Student: The target is a NifU family SUF system FeS assembly protein: MGLTRLDQLYRAVILDHSKDPRHKGQLDRVDAVMALRNPTCGDEIQVQVKLDDQGQVIQDVSFDGQGCTISMASASMMTEAIVGKSLDQVKDLYQTFSDLVQGKEPEQTEDLGDAVMLEGVRQFPSRVRCATLSWKALNKALENTGSGLDENTSEDIYD

The starting minibinder is: PSPEEFFSRNPKKFVKYFFKFLMHYDMLDRAYKELKARGYSDEEIQRVLAEMFVEEMRREGEDEEIARLMLFLFFERVYLQ

Here is the predicted structure of the unmutated complex.
Amino acid sequence: MGLTRLDQLYRAVILDHSKDPRHKGQLDRVDAVMALRNPTCGDEIQVQVKLDDQGQVIQDVSFDGQGCTISMASASMMTEAIVGKSLDQVKDLYQTFSDLVQGKEPEQTEDLGDAVMLEGVRQFPSRVRCATLSWKALNKALENTGSGLDENTSEDIYD
Amino acid sequence: PSPEEFFSRNPKKFVKYFFKFLMHYDMLDRAYKELKARGYSDEEIQRVLAEMFVEEMRREGEDEEIARLMLFLFFERVYLQ
């Protein structure tokens, strides 16, 4: 299979997630929420999480906000990757994705699903923050299970 | 060789230039829609977008011929499909 398959895969996955994002909106019931902003580019993403009765599994997730193509595609891909996962699995996925876009070679990327396609972002360090914005918001939301407000993650993105 | 042939043989260049294109996609898509609304043909729009993208790639020190191939590939796949 030639380039048509490769082009179709990249175009269909990344641009489609950006233009027709999955899980964009608001949840009826929210167990955790975090909004983070990248002050350099103005991207802002809020992530809402619904947990199961035991507080251990992501029952549902949504995001909303605005951002560049990469940040929106990454948020969409993230919601698909984490639904149905335990909190420990989500922490592992976050680390795996962060390693991937930073150019470290994580060994187990199959659970990232479509998000693996963002590997190419590692060539553009300024866009790594775009790719990770929603994942950082998710992680902070889960750290504040039970309630919490965004404290500030713009410095983390700069780093 | 055609854009498809070149990038099939150079998958690392496909990935690099795909992300280069993606960095400029919002600008290119906005220009496409504006020119389309003004009644320009797809051939005219493709030439304009190609020069816009190649100019950005020249500023970034990239290969102009490869950039042109990438723009032609994506114009056909995104706007003519």
């Amino acid at each position: 299979m030639g380039l048509t398959r490769l082009d179709q895969l990249y175009r269909a996955v990344i641009l489609d997630h950006s233009k027709d994002p999955r899980h964009k909106g608001q949840l009826d019931r929210v167990d955790a929420v975090m909004a983070l902003r990248n002050p350099t580019c103005g991207d802002e993403i809020q992530v809402q999480v619904k947990l199961d009765d035991q507080g251990q599994v992501i029952q549902d997730v949504s995001f909303d906000g605005q951002g560049c193509t990469i940040s929106m595609a990454s948020a969409s891909m993230m919601t698909e990757a984490i639904v149905g996962k335990s909190l420990d699995q989500v922490k592992d996925l976050y680390q795996t994705f962060s390693d991937l876009v930073q150019g470290k070679e994580p060994e187990q990327t199959e659970d990232l699903g479509d998000a693996v396609m963002l590997e190419g972002v590692r060539q553009f360090p300024s866009r790594v923050r775009c790719a990770t914005l929603s994942w950082k918001a998710l992680n902070k939301a889960l750290e504040n299970t039970g309630s919490g407000l965004d404290e500030n993650t713009s410095e983390d993105i700069y780093d | 060789p055609s854009p498809e042939e070149f990038f099939s043989r150079n998958p690392k260049k496909f990935v690099k230039y795909f992300f280069k294109f993606l960095m400029h996609y919002d600008m290119l898509d906005r220009a496409y829609k504006e020119l389309k609304a003004r009644g320009y043909s797809d051939e005219e729009i493709q030439r304009v977008l190609a020069e816009m993208f190649v100019e950005e790639m020249r500023r970034e020190g990239e290969d102009e011929e490869i950039a042109r191939l990438m723009l032609f590939l994506f114009f056909e796949r995104v706007y003519l499909q």

Tutor: All structures and binding outcomes here come from computed models of the complex, not from measurements.

Student: The first round is P3F, at a binder proline that only grazes target L3. Does it improve predicted binding over the start, our reference?

Tutor: No, it is on a par. Phenylalanine also just grazes L3. Elsewhere, binder M23 gains a backbone hydrogen bond to target R127, while binder E4 loses its hydrogen bond to target T4. Proline stays.

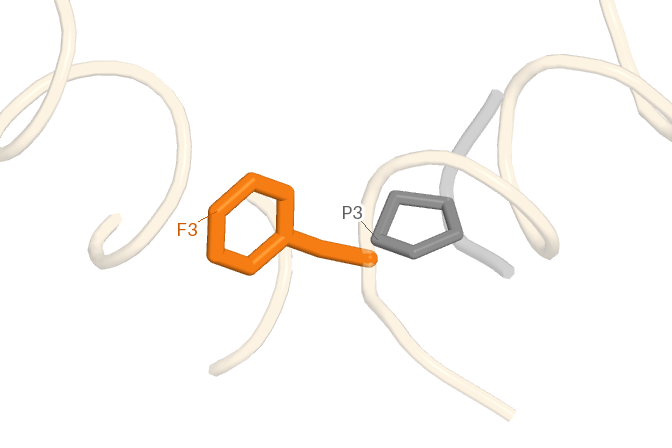
P3F, with no target residue near enough to draw; close-ups show old side chains gray, new ones orange and target residues blue. These views use one predicted model apiece and draw its polar contacts as dashes; the discussion ignores those that don't recur across predictions.

Student: Binder K16 brushes target Q123 and F124. Does K16Y help, hurt or make no difference?

Tutor: It helps greatly in the prediction and becomes the reference. Tyrosine packs against both residues, probably because its ring offers them a broader surface than flexible lysine does.

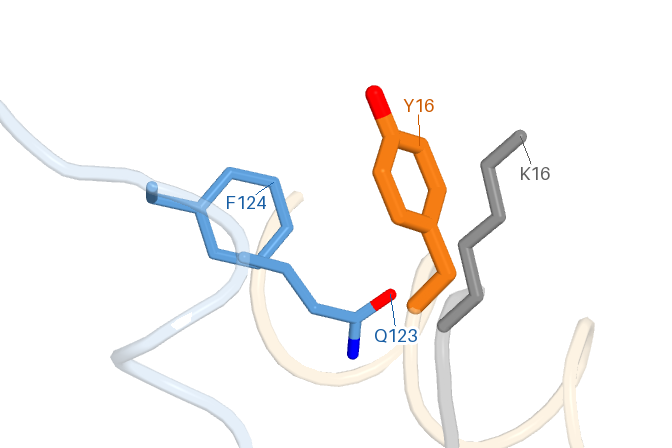
K16Y beside target Q123 and F124.

Student: Binder F74 rests against target R11. How does predicted affinity change with F74M?

Tutor: It rises, and the reference takes on M74. Methionine only skims target D7 and R11, so the contacts alone don't explain the gain.

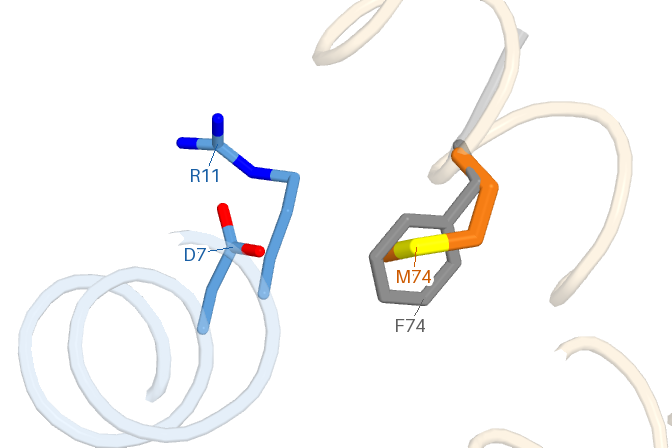
F74M beside target D7 and R11.

Student: Binder S8 scarcely reaches target L3. Does S8R favour or disfavour binding?

Tutor: It is predicted to do neither, so the reference stands. Arginine is just as marginal against L3, apparently adding little.

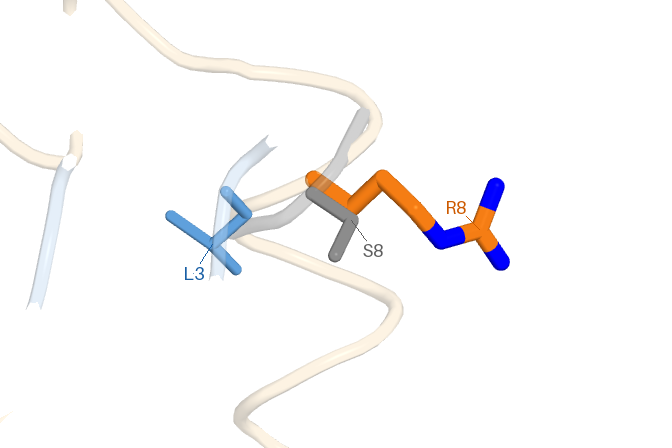
S8R beside target L3.

Student: Binder M23 lies against target F124 and R127. Does M23E improve on the reference?

Tutor: No, predicted binding declines sharply. Glutamate forms a salt bridge with R127 but gives up F124, and binder Y16 loses its packing on target Q123. The charge pair seems a poor trade for nonpolar contact.

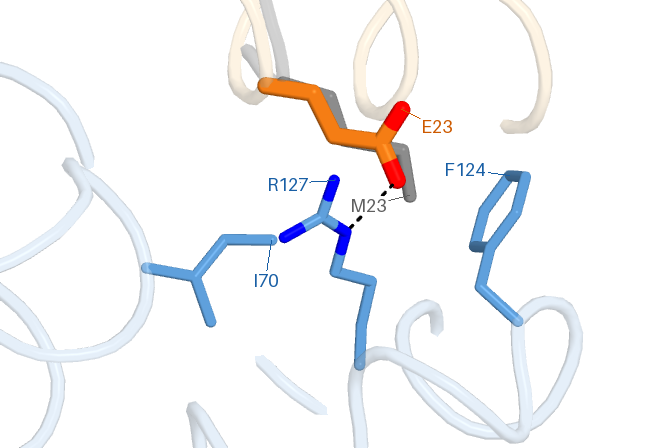
M23E beside target I70, F124 and R127.

Student: Binder E4 sits against target L3. How would you rate E4D?

Tutor: Neutral in the model, and it isn't kept. The shorter acid still reaches L3, which may be why little changes, although binder F18 loses its packing on target I14.

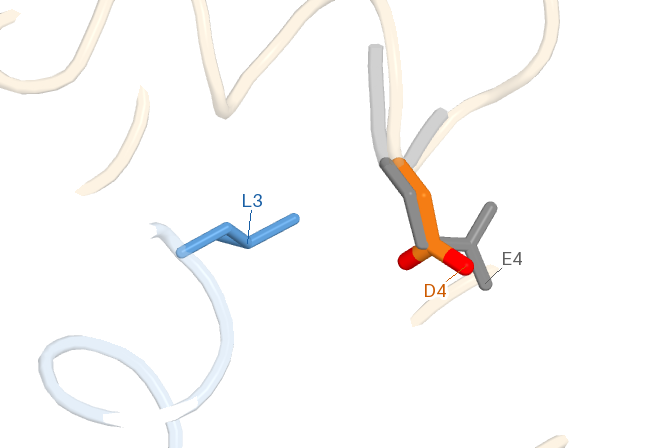
E4D beside target L3.

Student: Next come P3I, F7L, S8W and M74Y together. Binder P3 has no steady contact, F7 packs against target L3, S8 grazes it, and M74 skims target D7 and R11. What happens to predicted affinity?

Tutor: It falls steeply. Binder W8 packs against target L3, but I3, L7 and Y74 hold no steady contact, and binder F18 comes off target R11. Losing the F7 ring may matter, though no single replacement can be blamed.

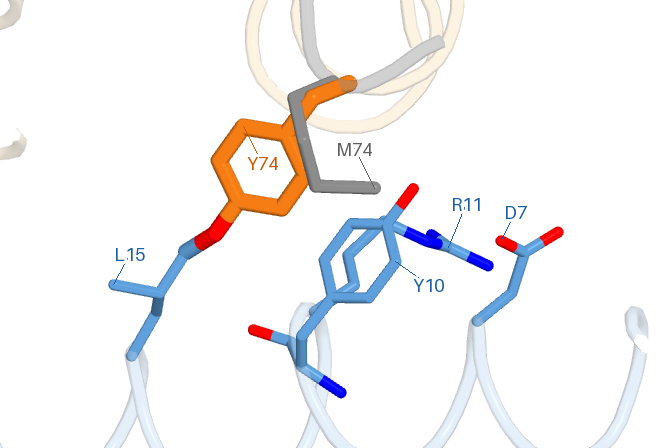
M74Y beside target D7, Y10, R11 and L15.

Student: Binder F19 nestles among target Y10, I14, L118, G120, V121 and F124. Does F19G favour binding or disfavour it?

Tutor: It strongly disfavours predicted binding, and the binder can no longer be placed with confidence. Glycine probably leaves this largely hydrophobic pocket empty, and may also loosen the binder's second helix.

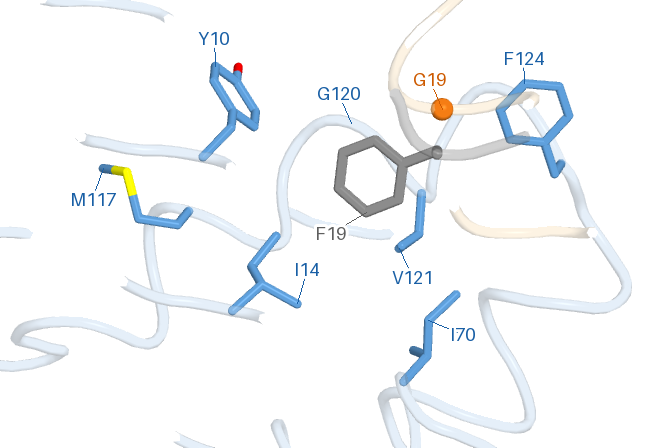
F19G among target Y10, I14, I70, M117, G120, V121 and F124.

Student: This round combines S8R, V15H, L22V and L73V. Binder S8 grazes target L3, while V15 packs against target Y10, L22 against target I14 and L15, and L73 against target L3. Is binding better than the reference's?

Tutor: Yes, predicted binding improves, and all four carry forward. Binder R8 rests on target G2, H15 brushes target Q123, V22 packs against target T69, and V73 has no steady contact. Binder F19 also loses target Y10. This round alone cannot divide the credit.

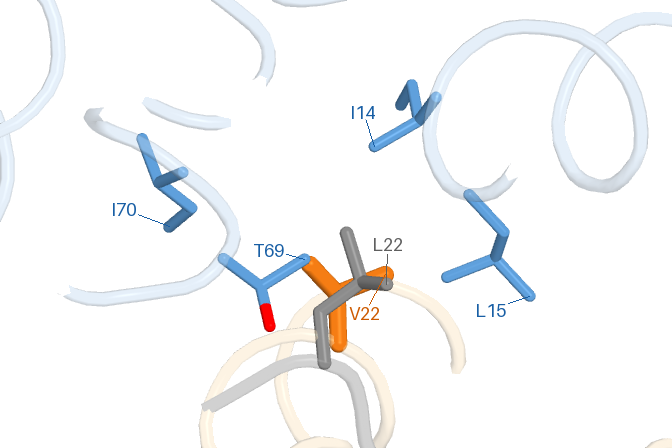
L22V beside target I14, L15, T69 and I70.

Student: With binder V22 now on target T69, does the reversal V22L help, hurt or do nothing?

Tutor: It hurts predicted binding badly. Leucine returns to target I14 and L15 in place of T69. Valine therefore matters in this background, perhaps because its compact branch lets the helix seat better.

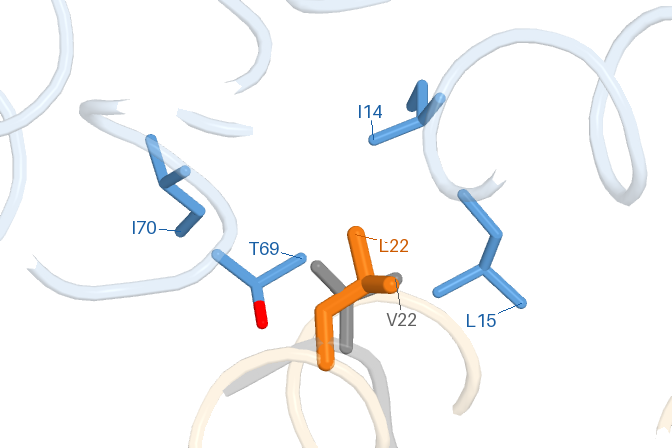
V22L beside target I14, L15, T69 and I70.

Student: Now take R8H, V22A, D29T and V78A. Binder R8 touches target G2, V22 touches target T69, D29 forms a salt bridge with target K19, and V78 grazes target L15. How does predicted affinity respond?

Tutor: It drops a long way. Binder H8 packs against target M1 and G2, hydrogen bonding to the G2 backbone, and A22 makes a backbone hydrogen bond to target T69. Binder T29 and A78 lack steady contacts. Binder F18, F19 and Y79 gain target L15, I70 and A12 respectively, while M23 loses I70. The lost salt bridge and valine packing may outweigh the gains, but neither is isolated.

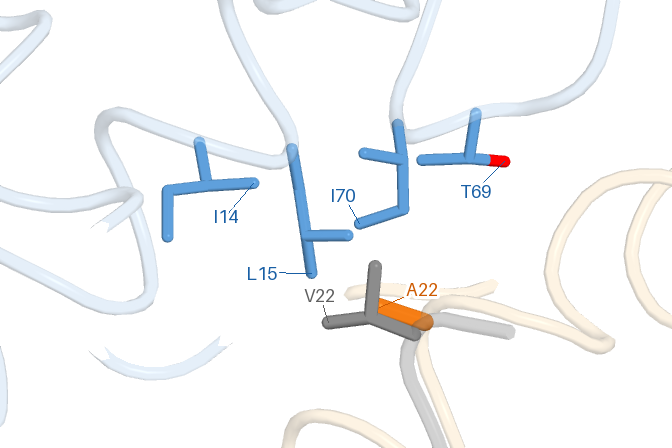
V22A beside target I14, L15, T69 and I70.

Student: Binder V73 makes no lasting target contact. Is V73L favourable or unfavourable?

Tutor: Unfavourable in the prediction, so valine stays. Leucine only grazes target L3, which doesn't explain the decline. Its extra bulk might shift how the binder's helices sit.

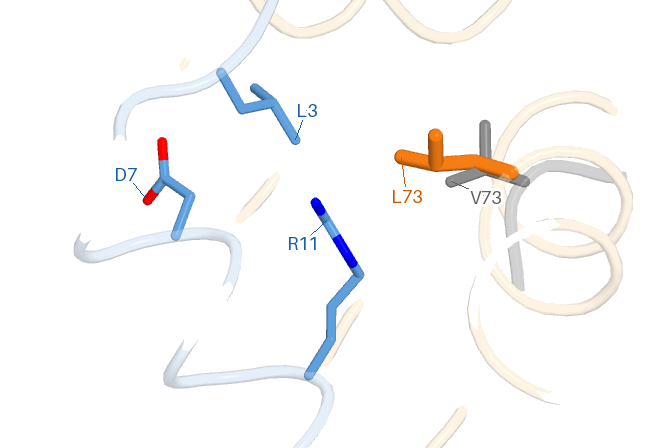
V73L beside target L3, D7 and R11.

Student: Binder F18 leans on target R11 and I14. Does F18Y bind better than the reference?

Tutor: No, predicted binding declines. Tyrosine hydrogen bonds to the backbone of target Y10 and R11 and packs against Y10, which binder F19 also regains. Those bonds may not repay the cost of burying a hydroxyl and losing the earlier packing.

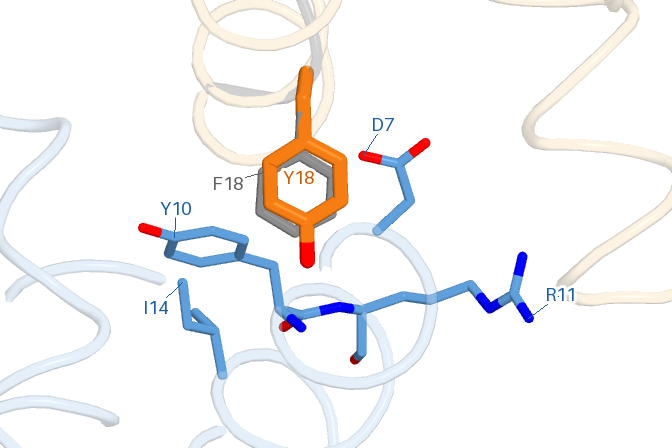
F18Y beside target D7, Y10, R11 and I14.

Student: Binder R77 just brushes target Q8. How do you rate R77E?

Tutor: It hurts severely in the model, even though glutamate forms a salt bridge with target R11. The contacts don't account for that, though repulsion from nearby target D7 is possible.

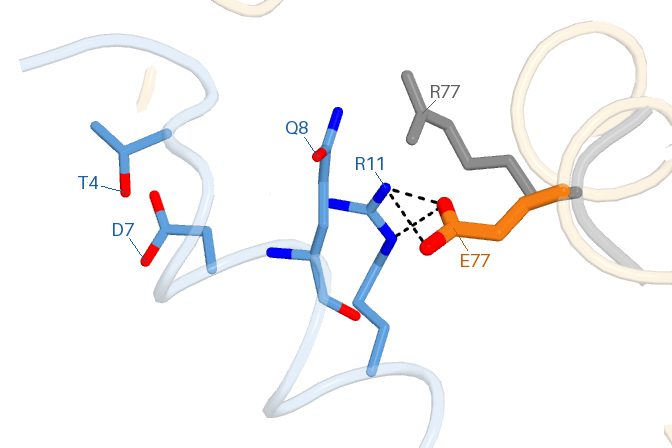
R77E beside target T4, D7, Q8 and R11.

Student: Consider F7W, F14L, F19H and V22D together. Binder F7 and F14 cover target L3, F19 sits among target I14, L118, G120, V121 and F124, and V22 meets target T69. Where does predicted affinity go?

Tutor: It plunges, leaving no reliable binding arrangement. Polar groups at binder positions 19 and 22 plausibly disrupt packing, but the four effects cannot be separated.

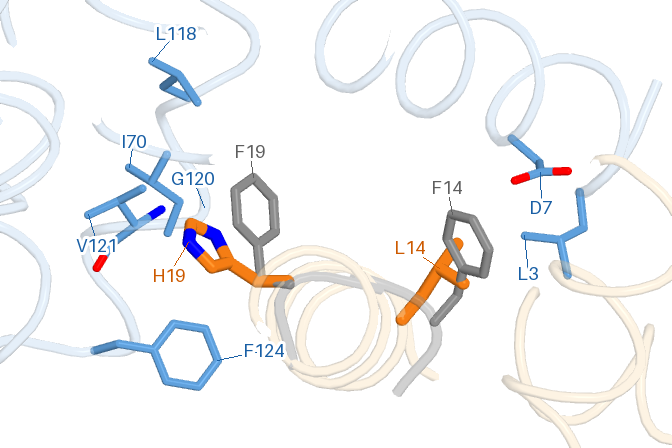
F19H and F14L, laid onto the earlier design's pose, with target L3, D7, I70, L118, G120, V121 and F124.

Student: Binder F7 packs against target L3. Does F7D alone favour or disfavour binding?

Tutor: It heavily disfavours predicted binding. Aspartate keeps no steady contact, presumably because a short, charged side chain is a poor partner for leucine.

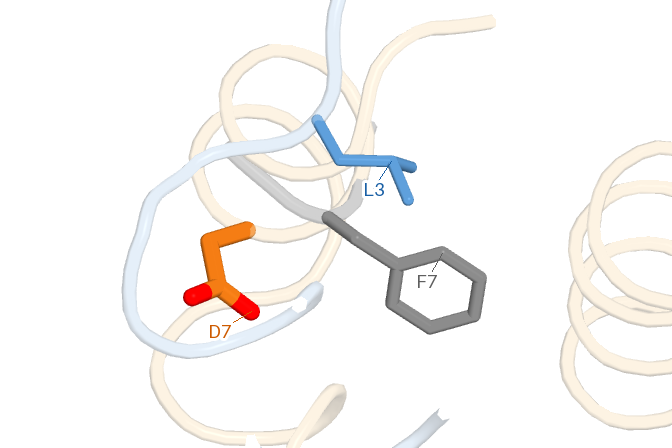
F7D beside target L3.

Student: Which design comes out best overall?

Tutor: The reference from round nine, carrying S8R, V15H, K16Y, L22V, L73V and F74M. It is predicted to bind far better than the start, with a confidently modelled interface: PSPEEFFRRNPKKFHYYFFKFVMHYDMLDRAYKELKARGYSDEEIQRVLAEMFVEEMRREGEDEEIARLMLFVMFERVYLQ

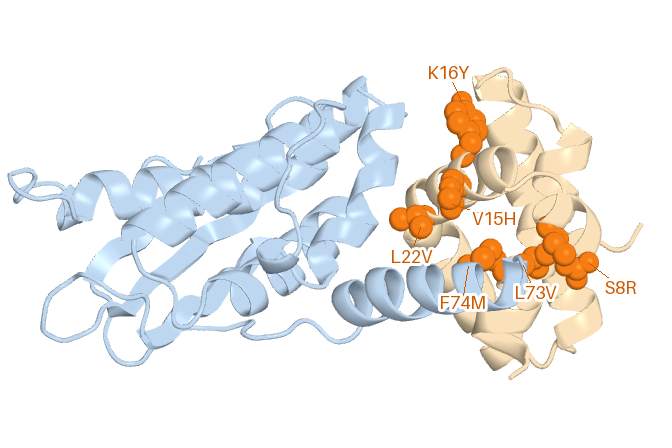
The final complex, with the target pale blue, the binder pale orange and side chains that differ from the start as orange spheres.

Student: What does this target want from a binder?

Tutor: The predictions favour a mostly nonpolar face on the binder's second helix. F19 fills the pocket formed by target I14, L118, G120, V121 and F124. Around it, they favour phenylalanine at binder position 18 against target R11 and I14, tyrosine at 16 against target Q123 and F124, methionine at 23 against target I70, F124 and R127, and compact valine at 22 against target T69.

On the binder's first helix, the F7 and F14 rings cover target L3. Binder D26 and D29 pair with target K19, although neither they nor F14 are tested alone. On the fourth helix, V73, M74 and R77 are preferred despite little direct contact.

The predictions argue against emptying the pocket at binder position 19, adding a hydroxyl at 18, restoring leucine at 22 or 73, or placing acids at 7, 23 or 77. A new salt bridge or hydrogen bond is no assurance of better predicted binding, especially when it displaces nonpolar packing.